User: An arginine on my target, a DUF3052 domain-containing protein from Actinomycetota, is held by the backbone of a light-chain loop in an antibody Fv design. What surrounds it?

Target: MSVISKLQIKPGQSVVVLGKPDDVQLEIEAAGDAAAADAVLAFVTTSGDLLGTDAQAALAAARRDALAWVAYPKGGKLGTDLNRDTLAAALSERGVRPVRQVAIDDTWSALRFRPGD

Starting design: VH: EVQLVQSGAEVKKPGASVKVSCKASGYTFTNFLHHWVRQAPGQGLEWIGYIAPVLGIPTYARKFQGRVTMTADTSTSTVYMELSSLRSEDTAVYYCARGKLRDKYYFAYWGQGTLVTVSS VL: DVQVTQSPSSLSASVGDRVTITCRSSQSLLEDDGTNKLSWYLHKPGKAPQLLIYEASNRASGVPDRFSGSGSGTDFTLTISSLQPEDFATYYCQQSIGQFYTFGQGTKVEIK

In silico complex, binder last:
């Protein structure tokens, strides 16, 4: 299953990718403004990155119920202090809720967020 | 040796609050999530929530939202769970358990349990 | 939220019996990395729960090889190949596919 399919991105939807490392291969034609995009995929490495503008854009996308994904390193790779549950807790406090996790590659997982209750 | 040592048994009246402590040793406290699970008499295990000690951010089961507060004190390697507006149904043994930061979401290490009795 | 349901709720067995307990999830517990977010625990009165099986099929450290777990997706099984006196306890499955964990209702294994 392709990464685009795992991320639930349909043909014709606009996608913005933020903070993607150069060594991550995505076959996604990213274009446009994060505030208007149908999908936002933000890469974060540590909990400190959750305070940055990339994470803020993903949170805004989640609040308007766009396809909002936050990618983080698996298994403590890249020195991350994040995992699924710490990322979920941190962002749930900011008005969104996690709904799905997928693997992007051997290093990165992504967690999807929707508006909180 | 990994150890989770909980505070002693508590007897409370309905409407009061209880705060149970869980002191961790034998590992780097800040690298792990800590969970709370309870068992009421005649009932199964019930997950209450977890806290990430570095971020200080808890996640609570929906049933306990609004009545539970979890905190962590990194200087003493201790997690706390406070349950308010106690009812007789809250009579249970409360366990803390260590989760994992890596992609391993299960509980290999548990505290000894704390009996909380709510009676008039 | 994801629910898990165990079957049976209780059973009676003799030492040496093969015991099978099932756990059924309301949603798939299989992540796309090939791991199932399902664990099994043993619980005796007055003692903390004990992890038996993690990720559906892996025995935890120190758990005897008579315990095995199998299944994938929504249907899981704990098998005790030859029941021992110390195995009379209540068994719980637990899902961890998302941030909200849930336990099954438990299966009490009693001496016949």
């Amino acid at each position: 299953m392709s990464v685009i399919s795992k991320l639930q991105i349909k043909p014709g939807q606009s996608v913005v990718v933020l903070g993607k490392p150069d060594d991550v291969q995505l076959e996604i034609e990213a274009a446009g403004d994060a505030a208007a995009a149908d999908a936002v995929l933000a890469f974060v490495t540590t909990s400190g990155d959750l305070l940055g503008t990339d994470a803020q854009a993903a949170l805004a996308a989640a609040r308007r119920d766009a396809l909002a994904w936050v990618a983080y390193p698996k298994g403590g790779k890249l020195g991350t202090d994040l995992n699924r549950d710490t990322l979920a807790a941190a962002l749930s406090e900011r008005g969104v809720r996690p709904v799905r996790q997928v693997a992007i590659d051997d290093t990165w997982s992504a967690l999807r967020f929707r508006p909180g209750d | 040796e990994v150890q989770l040592v909980q505070s002693g048994a508590e007897v409370k009246k309905p409407g009061a609050s209880v705060k149970v402590s869980c002191k961790a040793s034998g590992y780097t406290f800040t690298n792990f999530l800590h969970h709370w699970v309870r068992q009421a008499p005649g009932q199964g295990l019930e997950w209450i929530g977890y806290i990430a000690p570095v971020l200080g951010i808890p996640t609570y089961a929906r049933k306990f939202q609004g009545r539970v507060t979890m905190t962590a004190d990194t200087s003493t390697s201790t997690v706390y769970m406070e349950l308010s507006s106690l009812r007789s149904e809250d009579t249970a043994v409360y366990y803390c358990a260590r989760g994992k930061l890596r992609d391993k979401y299960y509980f290999a290490y548990w505290g000894q349990g704390t009996l909380v009795t709510v009676s008039s | 939220d994801v629910q898990v349901t165990q079957s049976p709720s209780s059973l009676s067995a003799s030492v040496g019996d093969r015991v099978t307990i099932t756990c059924r999830s309301s949603q798939s517990l299989l992540e796309d990395d090939g791991t199932n977010k399902l664990s099994w625990y043993l619980h005796k009165p007055g003692k903390a729960p004990q992890l038996l099986i993690y990720e559906a099929s892996n025995r935890a450290s120190g758990v005897p090889d008579r315990f095995s777990g199998s299944g994938s997706g929504t249907d899981f099984t704990l098998t005790i190949s030859s029941l021992q006196p110390e195995d009379f306890a209540t068994y719980y499955c637990q899902q961890s596919i998302g941030q909200f964990y849930t336990f099954g209702q438990g299966t009490k294994v009693e001496i016949k």

Advisor: That is target R84, which hydrogen-bonds to the backbone of light-chain S96, I97 and G98. Its helix neighbour D85 meets heavy-chain Y50 and Y105 and light-chain Y101. Farther along that helix, heavy-chain I57 rests against target A89, A90 and E93. Numbering is sequential along each chain, with no antibody scheme. Every structure and binding effect here is computed, not measured.

User: With the starting design as the baseline, what does the swap heavy-chain D103→S do?

Advisor: D103, in CDR-H3, lies against target G75 and hydrogen-bonds to its backbone. The variant is predicted to bind far worse, and no reliable complex emerges. Serine may be too short to reach that glycine-rich target loop.

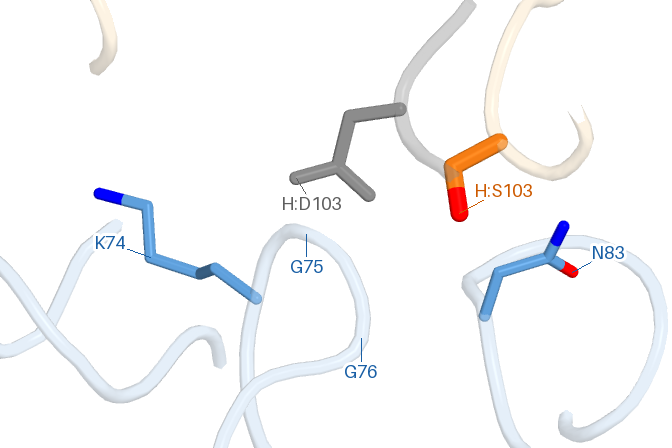
Heavy-chain D103→S is laid onto the baseline pose, with the old side chain gray, the new one orange and target K74, G75, G76 and N83 blue. These views use one predicted model apiece and draw its polar contacts as dashes; the text goes by what most predictions agree on, which may be fewer bonds.

User: What about heavy-chain L55→S with light-chain I97→Q?

Advisor: L55, in CDR-H2, touches target S47, while I97, in CDR-L3, holds target R84 through its backbone. Computed binding goes down sharply, leaving the pose uncertain. Both swaps trade a hydrophobic side chain for a polar one, but neither can be blamed separately.

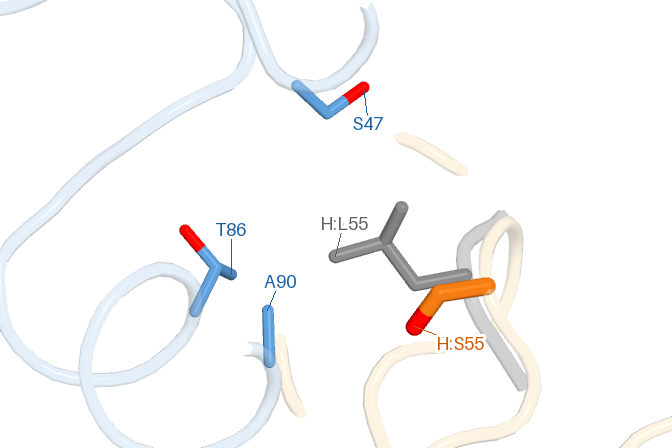
Heavy-chain L55→S is overlaid on the baseline pose near target S47, T86 and A90.

User: And heavy-chain R102→H with Y105→N, both in CDR-H3?

Advisor: R102 only grazes target G76 and N83, whereas Y105 lies across target N83, R84 and D85 and hydrogen-bonds to the R84 backbone. The pair ranks far lower and cannot be placed with confidence. Losing the broad tyrosine ring is a plausible cause, though the histidine may contribute.

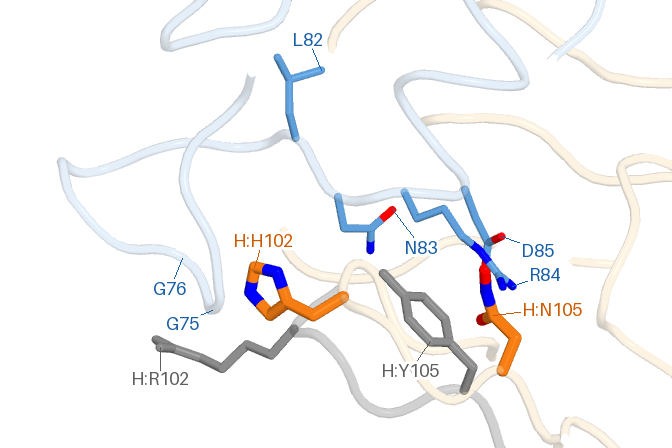
Heavy-chain R102→H and Y105→N appear with target G75, G76, N83, R84 and D85.

User: How does heavy-chain L33→P fare?

Advisor: L33, in CDR-H1, sits against target D85 and T86. With proline, the modelled interaction gets much stronger, and this variant becomes the baseline. P33 touches target N83 instead, and a salt bridge from heavy-chain R62 to target D117 disappears. The compact ring may fit better or steady the loop, since the contacts alone do not explain the gain.

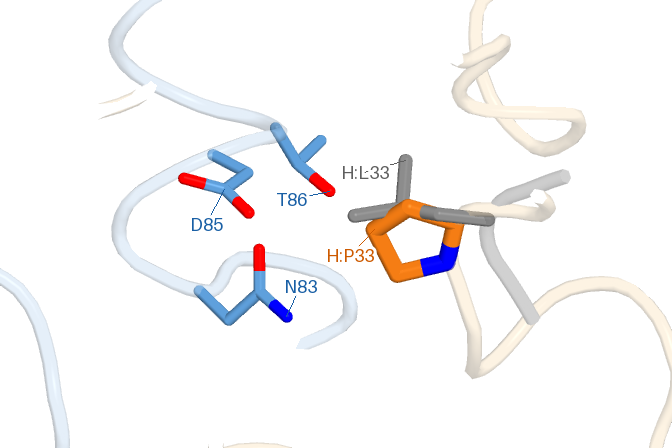
Heavy-chain L33→P is shown beside target N83, D85 and T86.

User: What happens with heavy-chain Y105→R plus light-chain S96→T?

Advisor: Y105 still spans target N83 to D85, and the backbone of S96, in CDR-L3, bonds to target R84. This combination is disfavored by the calculation. T96 keeps its backbone bond. R105 touches target R84 and D85, but loses the tyrosine's hydrogen bond and brings a positive charge close to R84. Light-chain Y101 also loses a bond to R84, although the heavy-chain R62 salt bridge returns. Repulsion is a likely cost, with the threonine's share unresolved.

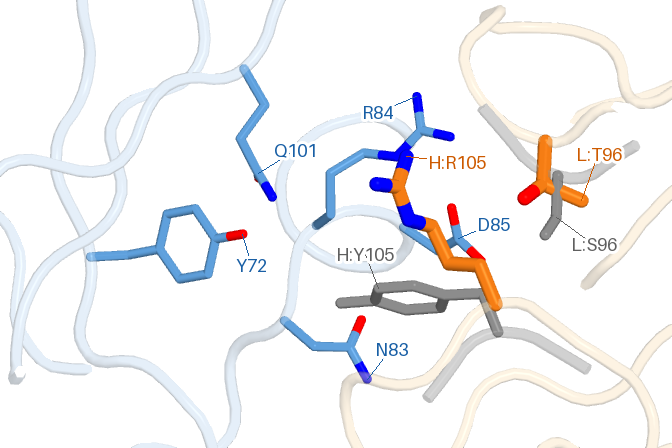
Heavy-chain Y105→R and light-chain S96→T are drawn with target Y72, N83, R84, D85 and Q101.

User: What does heavy-chain Y50→I give?

Advisor: Y50, in CDR-H2, presses against target D85 and hydrogen-bonds to its backbone. The isoleucine variant is predicted to bind much worse and has no dependable pose. Isoleucine is hydrophobic, but it lacks the reach and the hydroxyl that this contact probably needs.

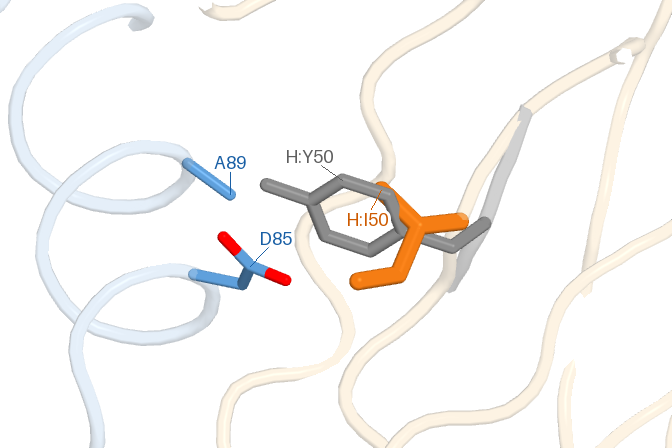
Heavy-chain Y50→I is superimposed on the baseline pose by target D85 and A89.

User: And light-chain E31→D?

Advisor: In the current baseline, this CDR-L1 glutamate only brushes target Q101. The swap ranks far lower. Aspartate keeps the charge and still brushes Q101, while heavy-chain P33 loses its contact with target N83. These small shifts do not account for so large a drop.

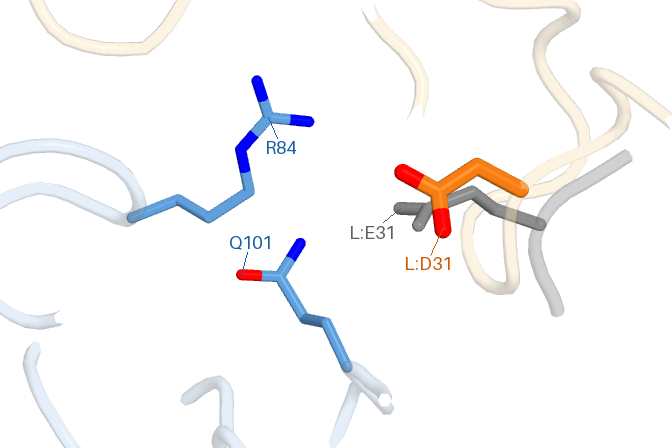
Light-chain E31→D is shown near target R84 and Q101.

User: What about heavy-chain P33→H?

Advisor: The proline rests against target N83. With histidine, computed binding goes down steeply, and the complex is unresolved. Proline outranks both leucine and histidine here, which suggests that the position suits a small residue or a constrained backbone.

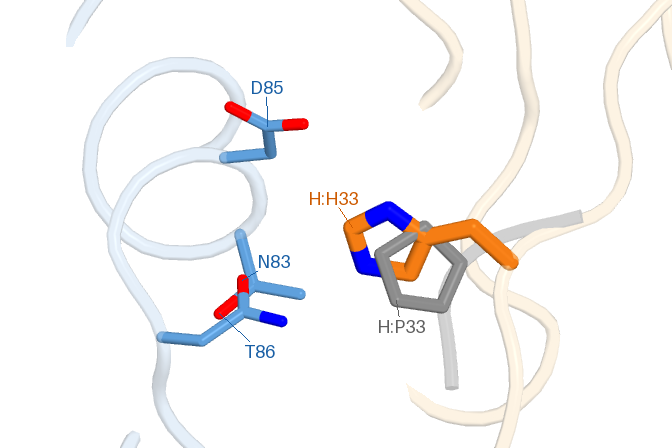
Heavy-chain P33→H appears alongside target N83, D85 and T86.

User: How does light-chain D32→Y compare?

Advisor: D32, in CDR-L1, forms a salt bridge with target K6, touches target V102 and hydrogen-bonds to the backbone of target A103. Tyrosine is strongly disfavored by the calculation, which finds no trustworthy pose. A small carboxylate can serve both a lysine and a strand backbone, and a bulky neutral ring probably cannot.

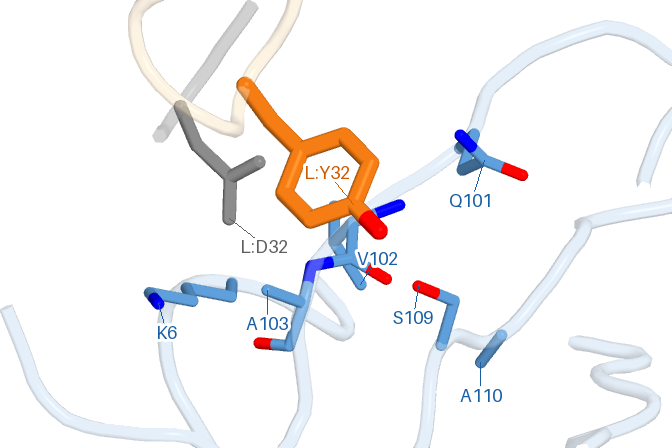
Light-chain D32→Y is laid onto the baseline pose among target K6, Q101, V102 and A103.

User: What follows from heavy-chain A52→H?

Advisor: This CDR-H2 alanine sets its methyl group against target T86. The modelled interaction gets much weaker, with no clear placement for the Fv. The loop likely passes too close to the helix to admit an imidazole ring.

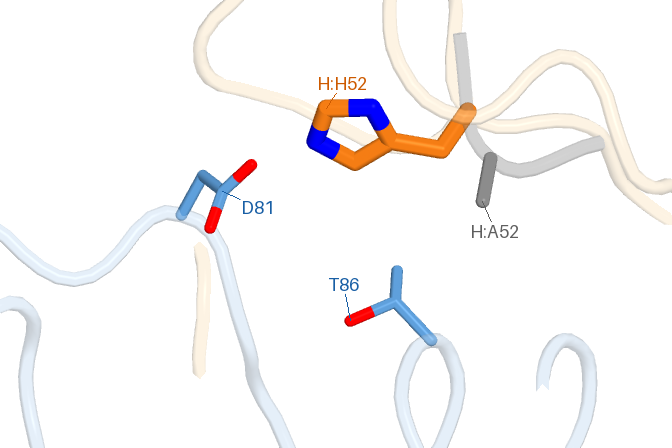
Heavy-chain A52→H is drawn next to target D81 and T86.

User: And heavy-chain Y50→S?

Advisor: The tyrosine supplies both packing and a backbone hydrogen bond at target D85. Serine ranks far lower, and its contacts cannot be read reliably. It has a hydroxyl, but on a very short side chain. Taken with the isoleucine result, this suggests that the site wants a ring that also carries the hydroxyl out to the helix.

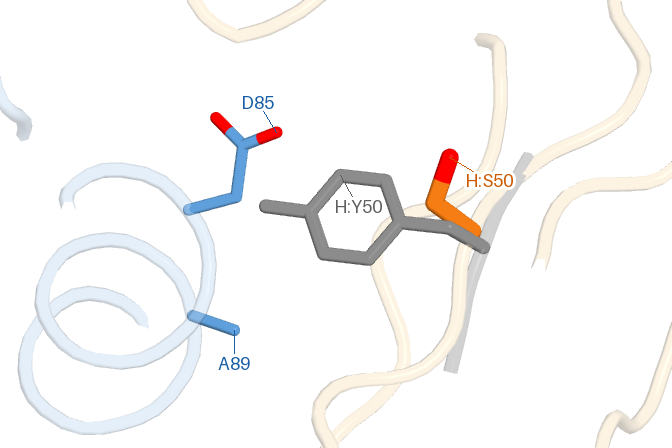
Heavy-chain Y50→S is overlaid on the baseline pose with target D85 and A89.

User: What does light-chain E31→H do?

Advisor: E31 makes just that glancing contact with target Q101. The histidine variant is predicted to bind far worse and settles into no convincing pose. Aspartate shortens the side chain and histidine removes its negative charge, so both length and charge may matter, although the contacts do not show why.

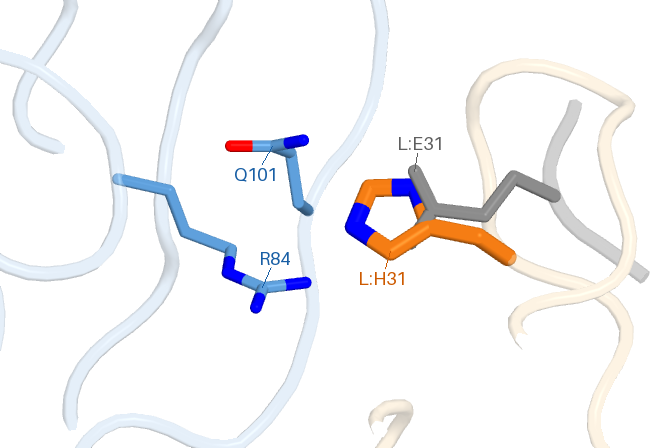
Light-chain E31→H is superimposed on the baseline pose near target R84 and Q101.

User: How about heavy-chain H34→M?

Advisor: H34, in CDR-H1, has no lasting contact with the target. Computed binding goes up by a large margin, so methionine joins P33 in the baseline. M34 makes no steady contact either, but heavy-chain R102 now leans on target G75. The effect is probably indirect: a flexible hydrophobic side chain may pack better within the heavy-chain domain and help position its loops.

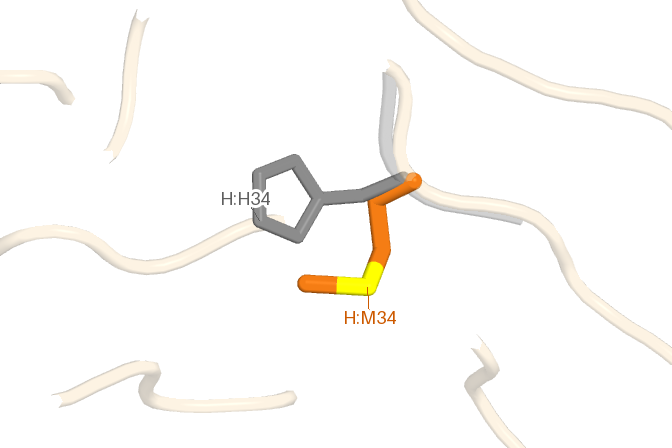
Heavy-chain H34→M is shown with no target residue close enough to draw.

User: And its neighbour, heavy-chain H35→N?

Advisor: H35 lightly touches target D85. The variant ranks far below the baseline. N35 has no persistent target contact, light-chain Q99 loses target A88, and light-chain Y101 loses its bond to target R84, although heavy-chain P33 gains target T86. The histidine may help arrange the surrounding interface.

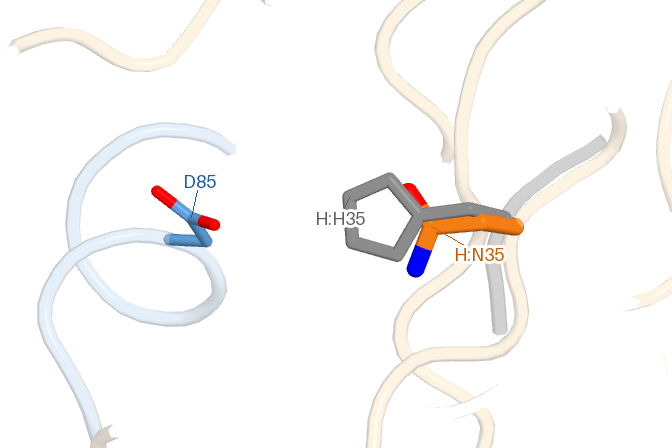
Heavy-chain H35→N appears beside target D85.

User: What do heavy-chain P53→V and L55→V do together?

Advisor: Both lie in CDR-H2, where P53 makes no steady target contact and L55 now lies against target S47, T86 and A90. The pair is favored by the calculation and becomes the baseline. V53 stays off the target, V55 only skims those same residues, and the light-chain Y101 bond to target R84 is lost. The contacts do not explain the gain. The loop may sit more comfortably, but neither swap can be credited alone.

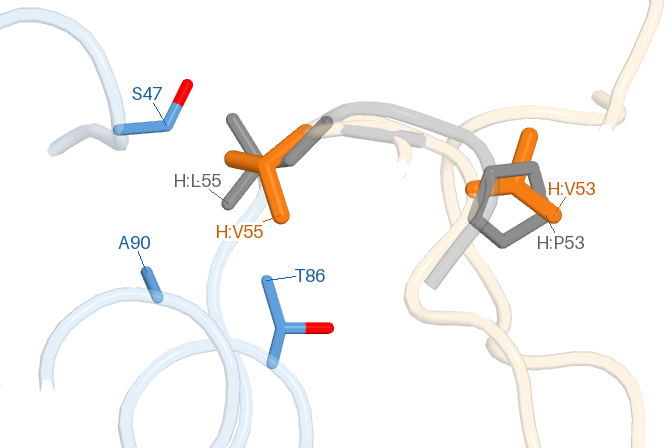
Heavy-chain P53→V and L55→V are drawn with target S47, T86 and A90.

User: What about heavy-chain H35→R?

Advisor: The histidine still just grazes target D85. With arginine, the modelled interaction gets weaker, even though R35 forms a salt bridge with D85 and heavy-chain V55 settles against target T86. Accommodating a long, charged side chain may cost more than the bridge repays. As with asparagine, the histidine's particular shape seems hard to replace.

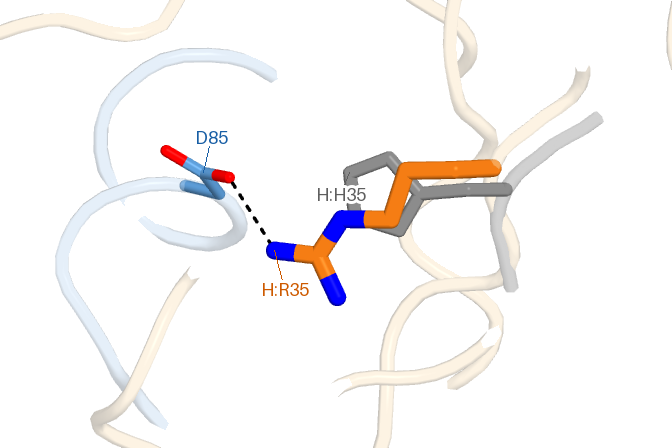
Heavy-chain H35→R is shown with target D85.

User: How does heavy-chain Y105→V fare?

Advisor: Y105 covers target N83, R84 and D85 and bonds to the R84 backbone. The valine variant is predicted to bind much worse. V105 scarcely reaches D85, heavy-chain D103 loses target G75, and light-chain Q99 loses target A88. Heavy-chain P33, V54 and V55 pick up contacts at target D85 or T86, apparently without compensating. Every variant lacking this tyrosine ranks lower, which points to a need for its broad aromatic side chain.

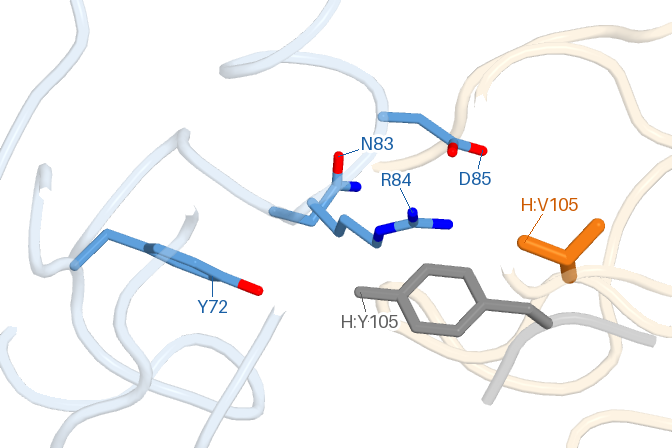
Heavy-chain Y105→V appears among target Y72, N83, R84 and D85.

User: Which design ranks highest overall?

Advisor: It carries heavy-chain L33→P, H34→M, P53→V and L55→V, with the light-chain sequence unchanged. It is predicted to bind far better than the start, and its modelled interface is confident.

Final design: VH: EVQLVQSGAEVKKPGASVKVSCKASGYTFTNFPMHWVRQAPGQGLEWIGYIAVVVGIPTYARKFQGRVTMTADTSTSTVYMELSSLRSEDTAVYYCARGKLRDKYYFAYWGQGTLVTVSS VL: DVQVTQSPSSLSASVGDRVTITCRSSQSLLEDDGTNKLSWYLHKPGKAPQLLIYEASNRASGVPDRFSGSGSGTDFTLTISSLQPEDFATYYCQQSIGQFYTFGQGTKVEIK

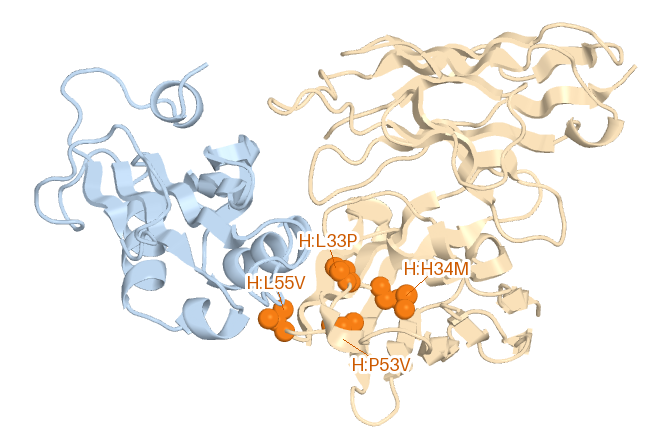
The whole final complex shows the target in pale blue and the binder in pale orange, with side chains that differ from the start as orange spheres.

User: What does this target want from a binder?

Advisor: The predictions favor a grip centred on target N83, R84 and D85. Heavy-chain Y50 and Y105 supply aromatic packing and hydrogen bonds to the target backbone, light-chain Y101 bonds to D85, and the backbone of light-chain S96 to G98 holds R84. On the flanks, they favor acidic side chains: light-chain D32 against target K6, a full-length glutamate at light-chain 31, and heavy-chain D103 by target G75.

In the heavy-chain loops facing the helix, the calculation prefers compact P33 and A52, with M34 and H35 in apparent supporting roles and V53 and V55 as a pair. It disfavors replacing either heavy-chain tyrosine, adding bulk at heavy-chain 33 or 52, and probably placing positive charge beside target R84. Even a new salt bridge to target D85 can accompany worse predicted binding, so fit appears to matter more than added contacts.